# Nanobody substitutions against a Shewanella DUF469 protein

A valine at the very end of the target, a DUF469 family protein from Shewanella, met the starting nanobody backbone to backbone. Because the structures were modelled and the outcomes computed, every effect on binding here is a prediction.

Target sequence: MAQYYACKKSLIVTFRRKVMKLDKIDNKSKRLRKKLYLGEFAVFGFQLQCQLSCTTDSQYDAFTDELFVFLEAQQLCTVCGASKGRCDAIVLPEARYGAPEASAIAALKTWLENHSMVSEPMLGELQDLTYDEFEVV

Starting nanobody: QVQLQESGGGLVQAGGSLRLSCAASGTLSSSDNIGWYRQAPGKQREWVAGIYIFGLRRYADFVKGRFTISRDNAKNTVFLQMNSLKPEDTAVYYCNRLLFLSKVAYEPWGKGTQVTVSS

Co-folded model of the target and the binder:
Amino acid sequence: MAQYYACKKSLIVTFRRKVMKLDKIDNKSKRLRKKLYLGEFAVFGFQLQCQLSCTTDSQYDAFTDELFVFLEAQQLCTVCGASKGRCDAIVLPEARYGAPEASAIAALKTWLENHSMVSEPMLGELQDLTYDEFEVV
Amino acid sequence: QVQLQESGGGLVQAGGSLRLSCAASGTLSSSDNIGWYRQAPGKQREWVAGIYIFGLRRYADFVKGRFTISRDNAKNTVFLQMNSLKPEDTAVYYCNRLLFLSKVAYEPWGKGTQVTVSS
Repeated sequence: MAQYYACKKSLIVTFRRKVMKLDKIDNKSKRLRKKLYLGEFAVFGFQLQCQLSCTTDSQYDAFTDELFVFLEAQQLCTVCGASKGRCDAIVLPEARYGAPEASAIAALKTWLENHSMVSEPMLGELQDLTYDEFEVV
Repeated sequence: QVQLQESGGGLVQAGGSLRLSCAASGTLSSSDNIGWYRQAPGKQREWVAGIYIFGLRRYADFVKGRFTISRDNAKNTVFLQMNSLKPEDTAVYYCNRLLFLSKVAYEPWGKGTQVTVSS
């Protein structure tokens, strides 16, 4: 049985979905923009989906461990699930603010394409983790 | 392993409201994806709503605007508030953990809670 994994518990709690008009951002203090992940303090990530040829729990565990090690080397982390022949994930920077670098995204795409257990890797567009909508499949 | 128990069903007149509860036997993380499904006699079980990581909530088109899913971490419970109920909402309602950002549920299923909406 696959498990969810998160690199930062506080990031998950902080990223509650919010509705906010952008014109109100301009009047917020730096402290408040940091707290609300607004403007220069936004955090971006992307969705990752792929098929896995895993058939046992240990194969799923091995895949997710390898993925975590690879992402850490790229200064990235993830919240993911791997089960029922698929992996679904959100990939985000290890840093509190900012976005994954394009080189890290490209490296991840290549790593997935070369992985013996992976087929059909799909990386989504960058999304604001606090304010944008994610796909649910 | 966390087990989930459905409750809160009953008989209600059309236009009425019910609140279903999905109580967990262990601690639910804010990263757990929890969904509600329903199954009417002779029909396949269908996804109704889900609550996901980052507070994301999603609803099937047939209930959008009438149902609200929510989570109370202190009570270790996920709720489905059902308003403006219609006879076609009559079904056994189930909750379950979902695969990450998915409408697909884990196995096994609980007993569910019966909702009956009279005309």

Numbering runs sequentially along each chain, without an antibody scheme, and residues belong to the binder unless marked as the target's.

That valine, target V137, was hydrogen-bonded to L101 of CDR3. Next door, F100 lay across the target's strands at V79 to G81 and D88 to I90. In CDR2, F54 contacted target F15 and I90, and R58 formed a salt bridge with target E133. Each trial was built on, and compared with, the best design so far, called the reference.

## CDR1 and the neighbouring loops

In trial 1, S29F+S30Y+Y52F improved the modelled interface and became the reference. Y30 reached target V13, offering a ring to a nonpolar side chain where serine had made no lasting contact. F52 kept the contact with target V136 without the hydroxyl, F29 found no steady partner, and L56 picked up target F134. The added nonpolar contact plausibly helped, though no substitution was tested alone.

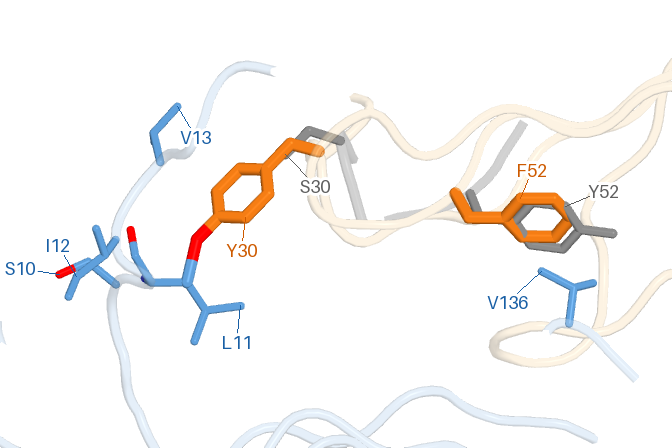
S30Y and Y52F near target V13 and V136, with old side chains gray, new ones orange and target residues blue. In every panel, a dashed line is a polar contact in that particular model; a bond that most other predictions lack is treated as absent in the text.

Trial 2, Y30S+F52Y+I53L, ranked far lower. The variant could not be placed reliably, so its contacts were unknown. It removed the ring that had met target V13, restored a hydroxyl near target V136, and moved the branch point of residue 53, which had rested on target V79.

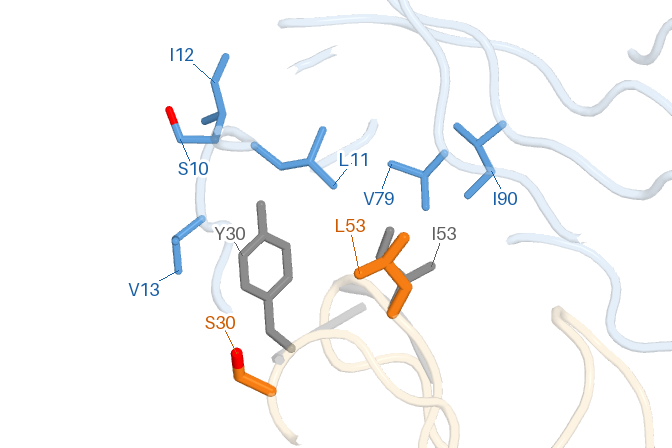
I53L and Y30S, overlaid on the reference pose, near target V13, V79 and I90.

With S31V+L98F+L99Q in trial 3, the modelled interface deteriorated sharply, leaving no dependable pose. In the reference, S31 had grazed target Y4 and V79, the L98 backbone had hydrogen-bonded to target Y4, and L99 had leaned on target K84. Extra bulk at 98 or a polar amide at 99 may have unsettled the approach to F100.

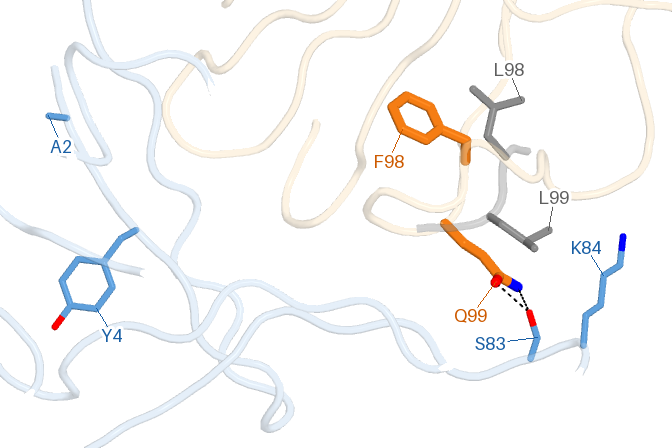
L99Q and L98F with target A2, Y4, S83 and K84.

The calculation strongly disfavored trial 4, Y30I+L56I+L99I, and gave no convincing complex. Y30 had contacted target V13, L56 target E133 and F134, and L99 target K84. Isoleucine kept these positions hydrophobic, which suggested that shape or reach mattered, since it branches close to the backbone.

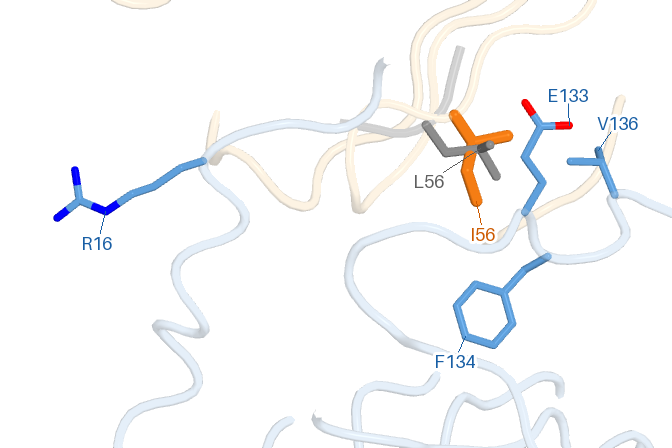
L56I with target R16, E133, F134 and V136.

Trial 5, F52Y+I53L+S102G, underperformed badly in silico, and its placement was uncertain. Glycine removed the side chain of S102, which had hydrogen-bonded to target R86 and touched target V137, and may have loosened CDR3. The CDR2 substitutions, facing target V136 and V79, were shared with trial 2 and could equally have been responsible.

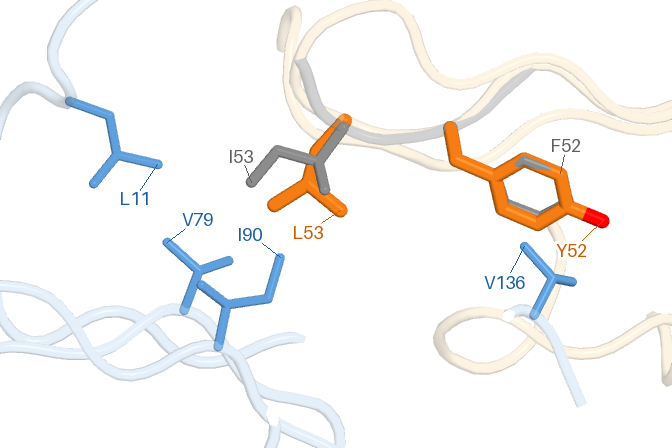
I53L and F52Y, overlaid on the reference pose, near target V79, I90 and V136.

Y30F+S31E ranked about level in trial 6 and was not carried forward. The ring at 30 exchanged target V13 for target A6, K9 and I12. E31 brushed target I12 instead of target Y4 and V79, and F54 also reached target I12. This edge of the site apparently accepted either arrangement.

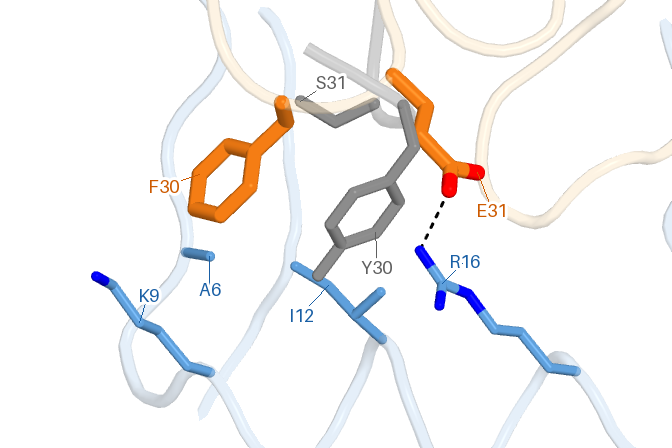
Y30F and S31E near target A6, K9 and I12, with the old binder overlaid on the new pose.

## CDR3 and the target's strands

Trial 7, Y30S+I53L+L101F, ranked far below the reference, with no trustworthy pose. Besides changing the residues facing target V13 and V79, it enlarged L101, which had sat against target I90 while pairing with the backbone of target V137. Every variant containing I53L had now fallen steeply, but always alongside other substitutions.

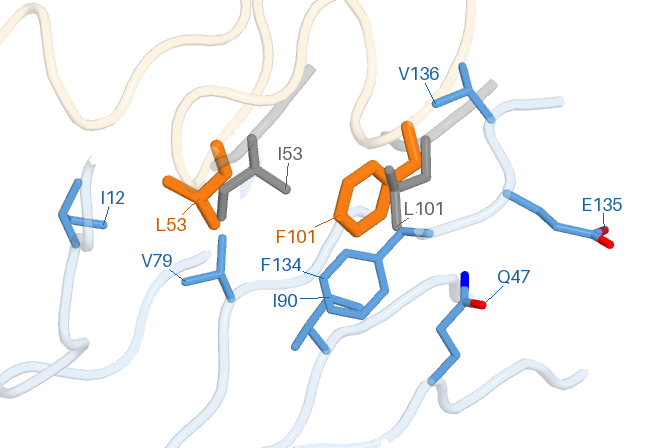
L101F and I53L with target V79, I90, F134 and V136.

In trial 8, L99R+Y106R was heavily disfavored by the calculation. L99 had rested against target K84 and Y106 against target A2, and the arginine variant found no clear position. Repulsion from target K84 and R86 was a reasonable, unproven explanation.

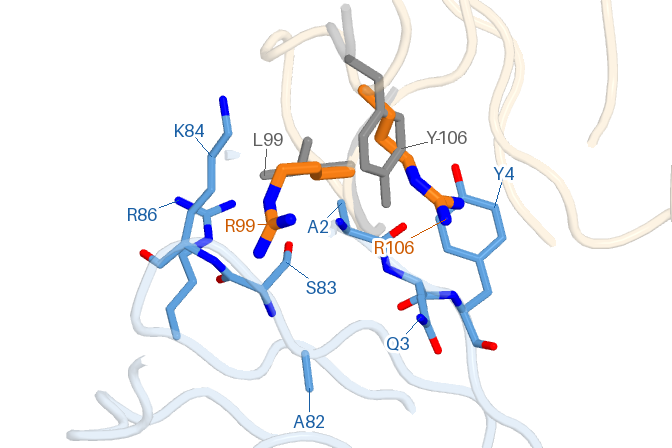
Y106R and L99R, overlaid on the reference pose, near target A2, K84 and R86.

Trial 9, I53V+V104E, outperformed the reference in silico and replaced it. V104 had only skimmed target K84, whereas E104 formed a salt bridge with it. The shorter V53 gave up close contact with target V79 for a light touch on target V79 and I90. Charge pairing seemed the likelier source of the gain, although the substitutions were not separated.

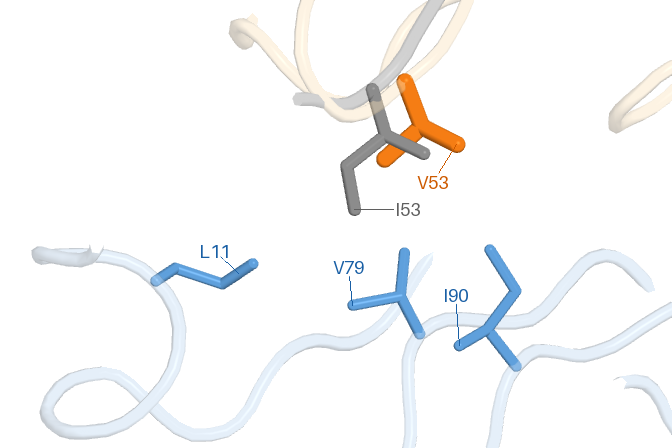
I53V with target L11, V79 and I90.

The modelled interface deteriorated greatly with F54W+S102I+K103L in trial 10, and no reliable pose emerged. F54 had nestled among target L11, V79, I90 and F134, where tryptophan may have been too large. S102 had lightly touched target V136 and V137, and K103 had bonded to the backbone of target V137. Leucine retains the necessary main-chain atoms, so that bond alone did not explain the result.

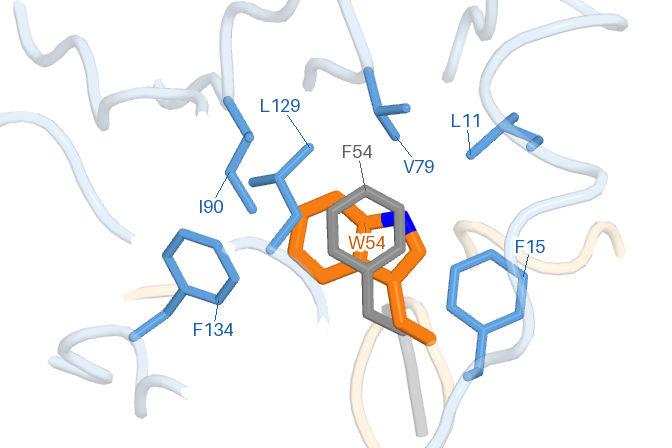
F54W, overlaid on the reference pose, among target L11, F15, V79, I90 and F134.

Trial 11, N33F+L101I, ranked much lower, its binding mode unresolved. N33 had lacked a steady target partner, so contacts said little about adding a ring there. At 101, branching nearer the main chain might have disturbed the fit against target I90 or the backbone pairing with target V137.

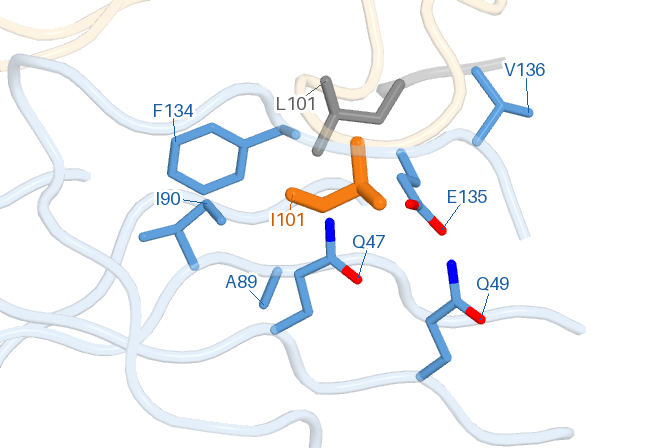
L101I with target Q47, I90, F134 and V136.

## Around the target's C-terminal tail

The calculation favored G55E+L56F+R57T in trial 12, making it the reference. Where L56 had contacted target F134, F56 spread across target R17, E133, F134 and V136. A flat ring can cover both nonpolar residues and the aliphatic stems of charged ones, which may have helped here. E55 gained glancing contact with target F15, R16 and R17, and its charge possibly suited those arginines, while position 57 still had no steady partner. Elsewhere, D32 met target Y4, and A105 lost its backbone hydrogen bond to target K84. The gain could be credited only to the combination.

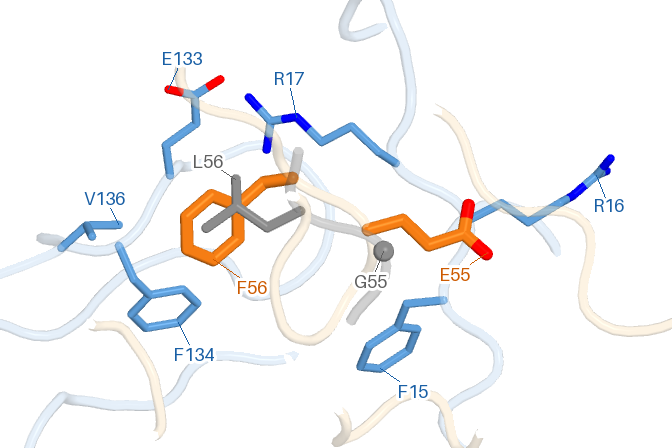
L56F and G55E with target F15, R16, R17, E133, F134 and V136.

Trial 13, L98R+K103R+Y106P, underperformed severely in silico and yielded no credible placement. L98 and K103 had used their backbones to bond to target Y4 and V137, respectively. Y106 had contacted target A2 and hydrogen-bonded to target S83. Proline removed that aromatic side chain and restricted the backbone, perhaps reshaping CDR3.

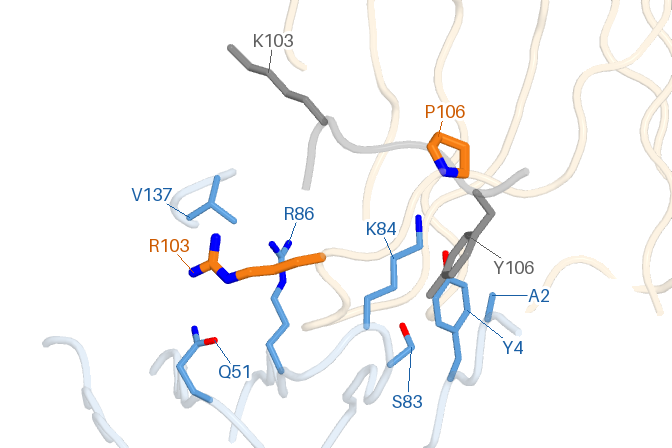
K103R and Y106P, overlaid on the reference pose, near target A2, S83 and V137.

V53P+F54G+Y106F ranked far lower in trial 14. G54 kept none of the contacts that F54 had made with target F15, I90 and F134. P53 still grazed target V79 but no longer target I90. F106 retained target A2 and reached target K84, losing the hydrogen bond to target S83. Vacating the hydrophobic patch under residue 54 was probably a major cost, though not isolated.

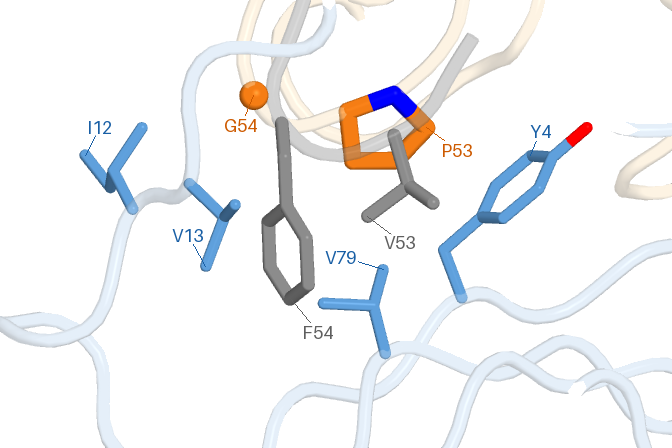
F54G and V53P near target I12, V13 and V79, with the old binder overlaid on the new pose.

In trial 15, E55I+L101F was strongly disfavored by the calculation, and its contacts could not be assigned. It removed the acidic group near target R16 and R17 and again enlarged the leucine beside target I90 and V137. Together with trials 7 and 11, this suggested that position 101 needed leucine's particular shape.

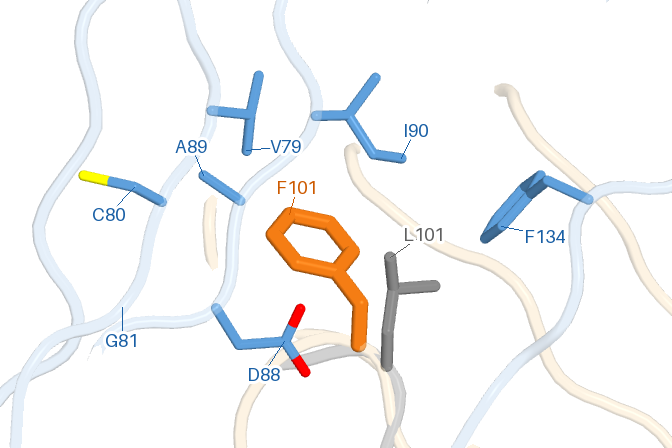
L101F with target V79, D88, I90 and F134.

Trial 16, F56I+R97K+Y106R, ranked lower. I56 held target R17 and F134 but let go of target E133 and V136, consistent with a ring covering this surface better. K97 lost the faint contacts of R97 with target A2 and Y4. R106 only brushed those same residues and lacked the bond to target S83. The L98 hydrogen bond to target Y4 also disappeared, while Y30 settled against target A6.

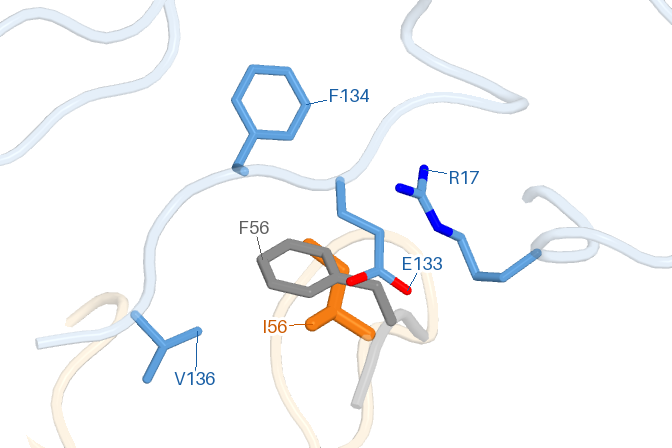
F56I with target R17, E133, F134 and V136.

## The rim and centre of the site

With Y30L+E104L+A105T in trial 17, the modelled interface deteriorated markedly and the pose shifted. Leucine could not replace the salt bridges from E104 to target K84 and R86, and T105 lost alanine's light touch on target K84. Y30 had skimmed target A6, L11, V13 and V79, whereas L30 grazed only target V13. Y106 also left target A2. The result fitted a role for charge pairing at 104 without proving it.

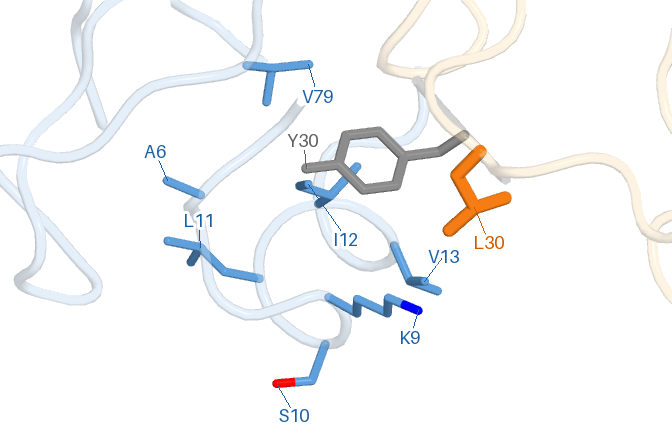
Y30L with target A6, L11, V13 and V79.

Trial 18, S31P+V53A+F100V, underperformed by a wide margin in silico. V100 contacted target Y4, C80 and D88, but lost the reach of F100 to target V79, G81, A89 and I90. Valine was probably too small to cover this strand surface, where glycine leaves room for a ring. A53 rested on target V79, and P31 brushed only target Y4. Elsewhere, F54 traded target F134 for target L92, K103 gained target V136, and L99 left target K84.

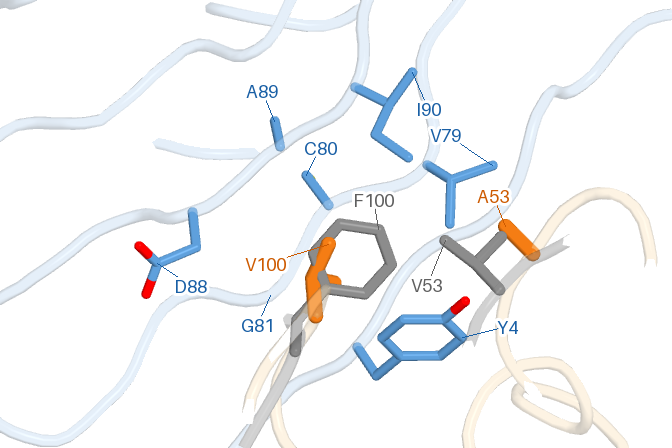
F100V and V53A with target Y4, V79 to G81 and D88 to I90.

## The whole interface

The best design came from trial 12 and carried S29F+S30Y+Y52F+I53V+G55E+L56F+R57T+V104E. It ranked far higher than the start, and its interface was predicted with moderate confidence.

Final nanobody: QVQLQESGGGLVQAGGSLRLSCAASGTLFYSDNIGWYRQAPGKQREWVAGIFVFEFTRYADFVKGRFTISRDNAKNTVFLQMNSLKPEDTAVYYCNRLLFLSKEAYEPWGKGTQVTVSS

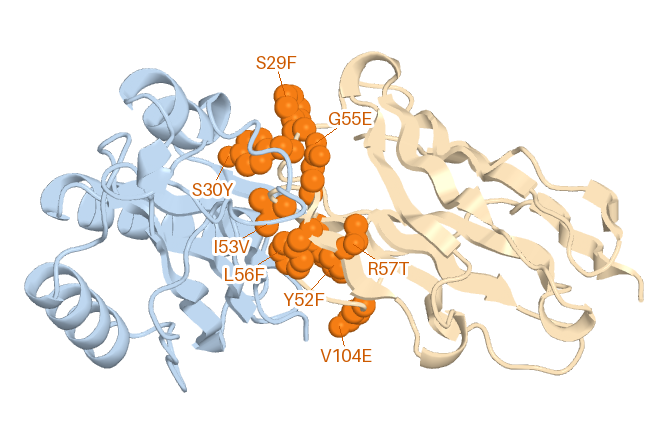
The final complex, with the target pale blue, the binder pale orange and side chains that differ from the start as orange spheres.

The predictions favored an aromatic centre: F100 across the target's strands, F54 against target F15, I90 and F134, and F52 and F56 along the target's tail. They also favored keeping L101 beside target I90, with the backbones of residues 101 and 103 paired to target V137.

Around that centre, the favored design matched charges locally, with E104 facing target K84 and R86, and R58, which was never varied, facing target E133. It kept an aromatic residue at 30, leucines at 98 and 99, and hydrogen bonds from S102 to target R86 and from Y106 to target S83.

The predictions disfavored variants that shrank F54 or F100, enlarged F54, reshaped L101, put leucine at 53, removed the acid at 104, or introduced arginine at 98, 99 or 106. Since every trial combined substitutions, each of these preferences remained an inference.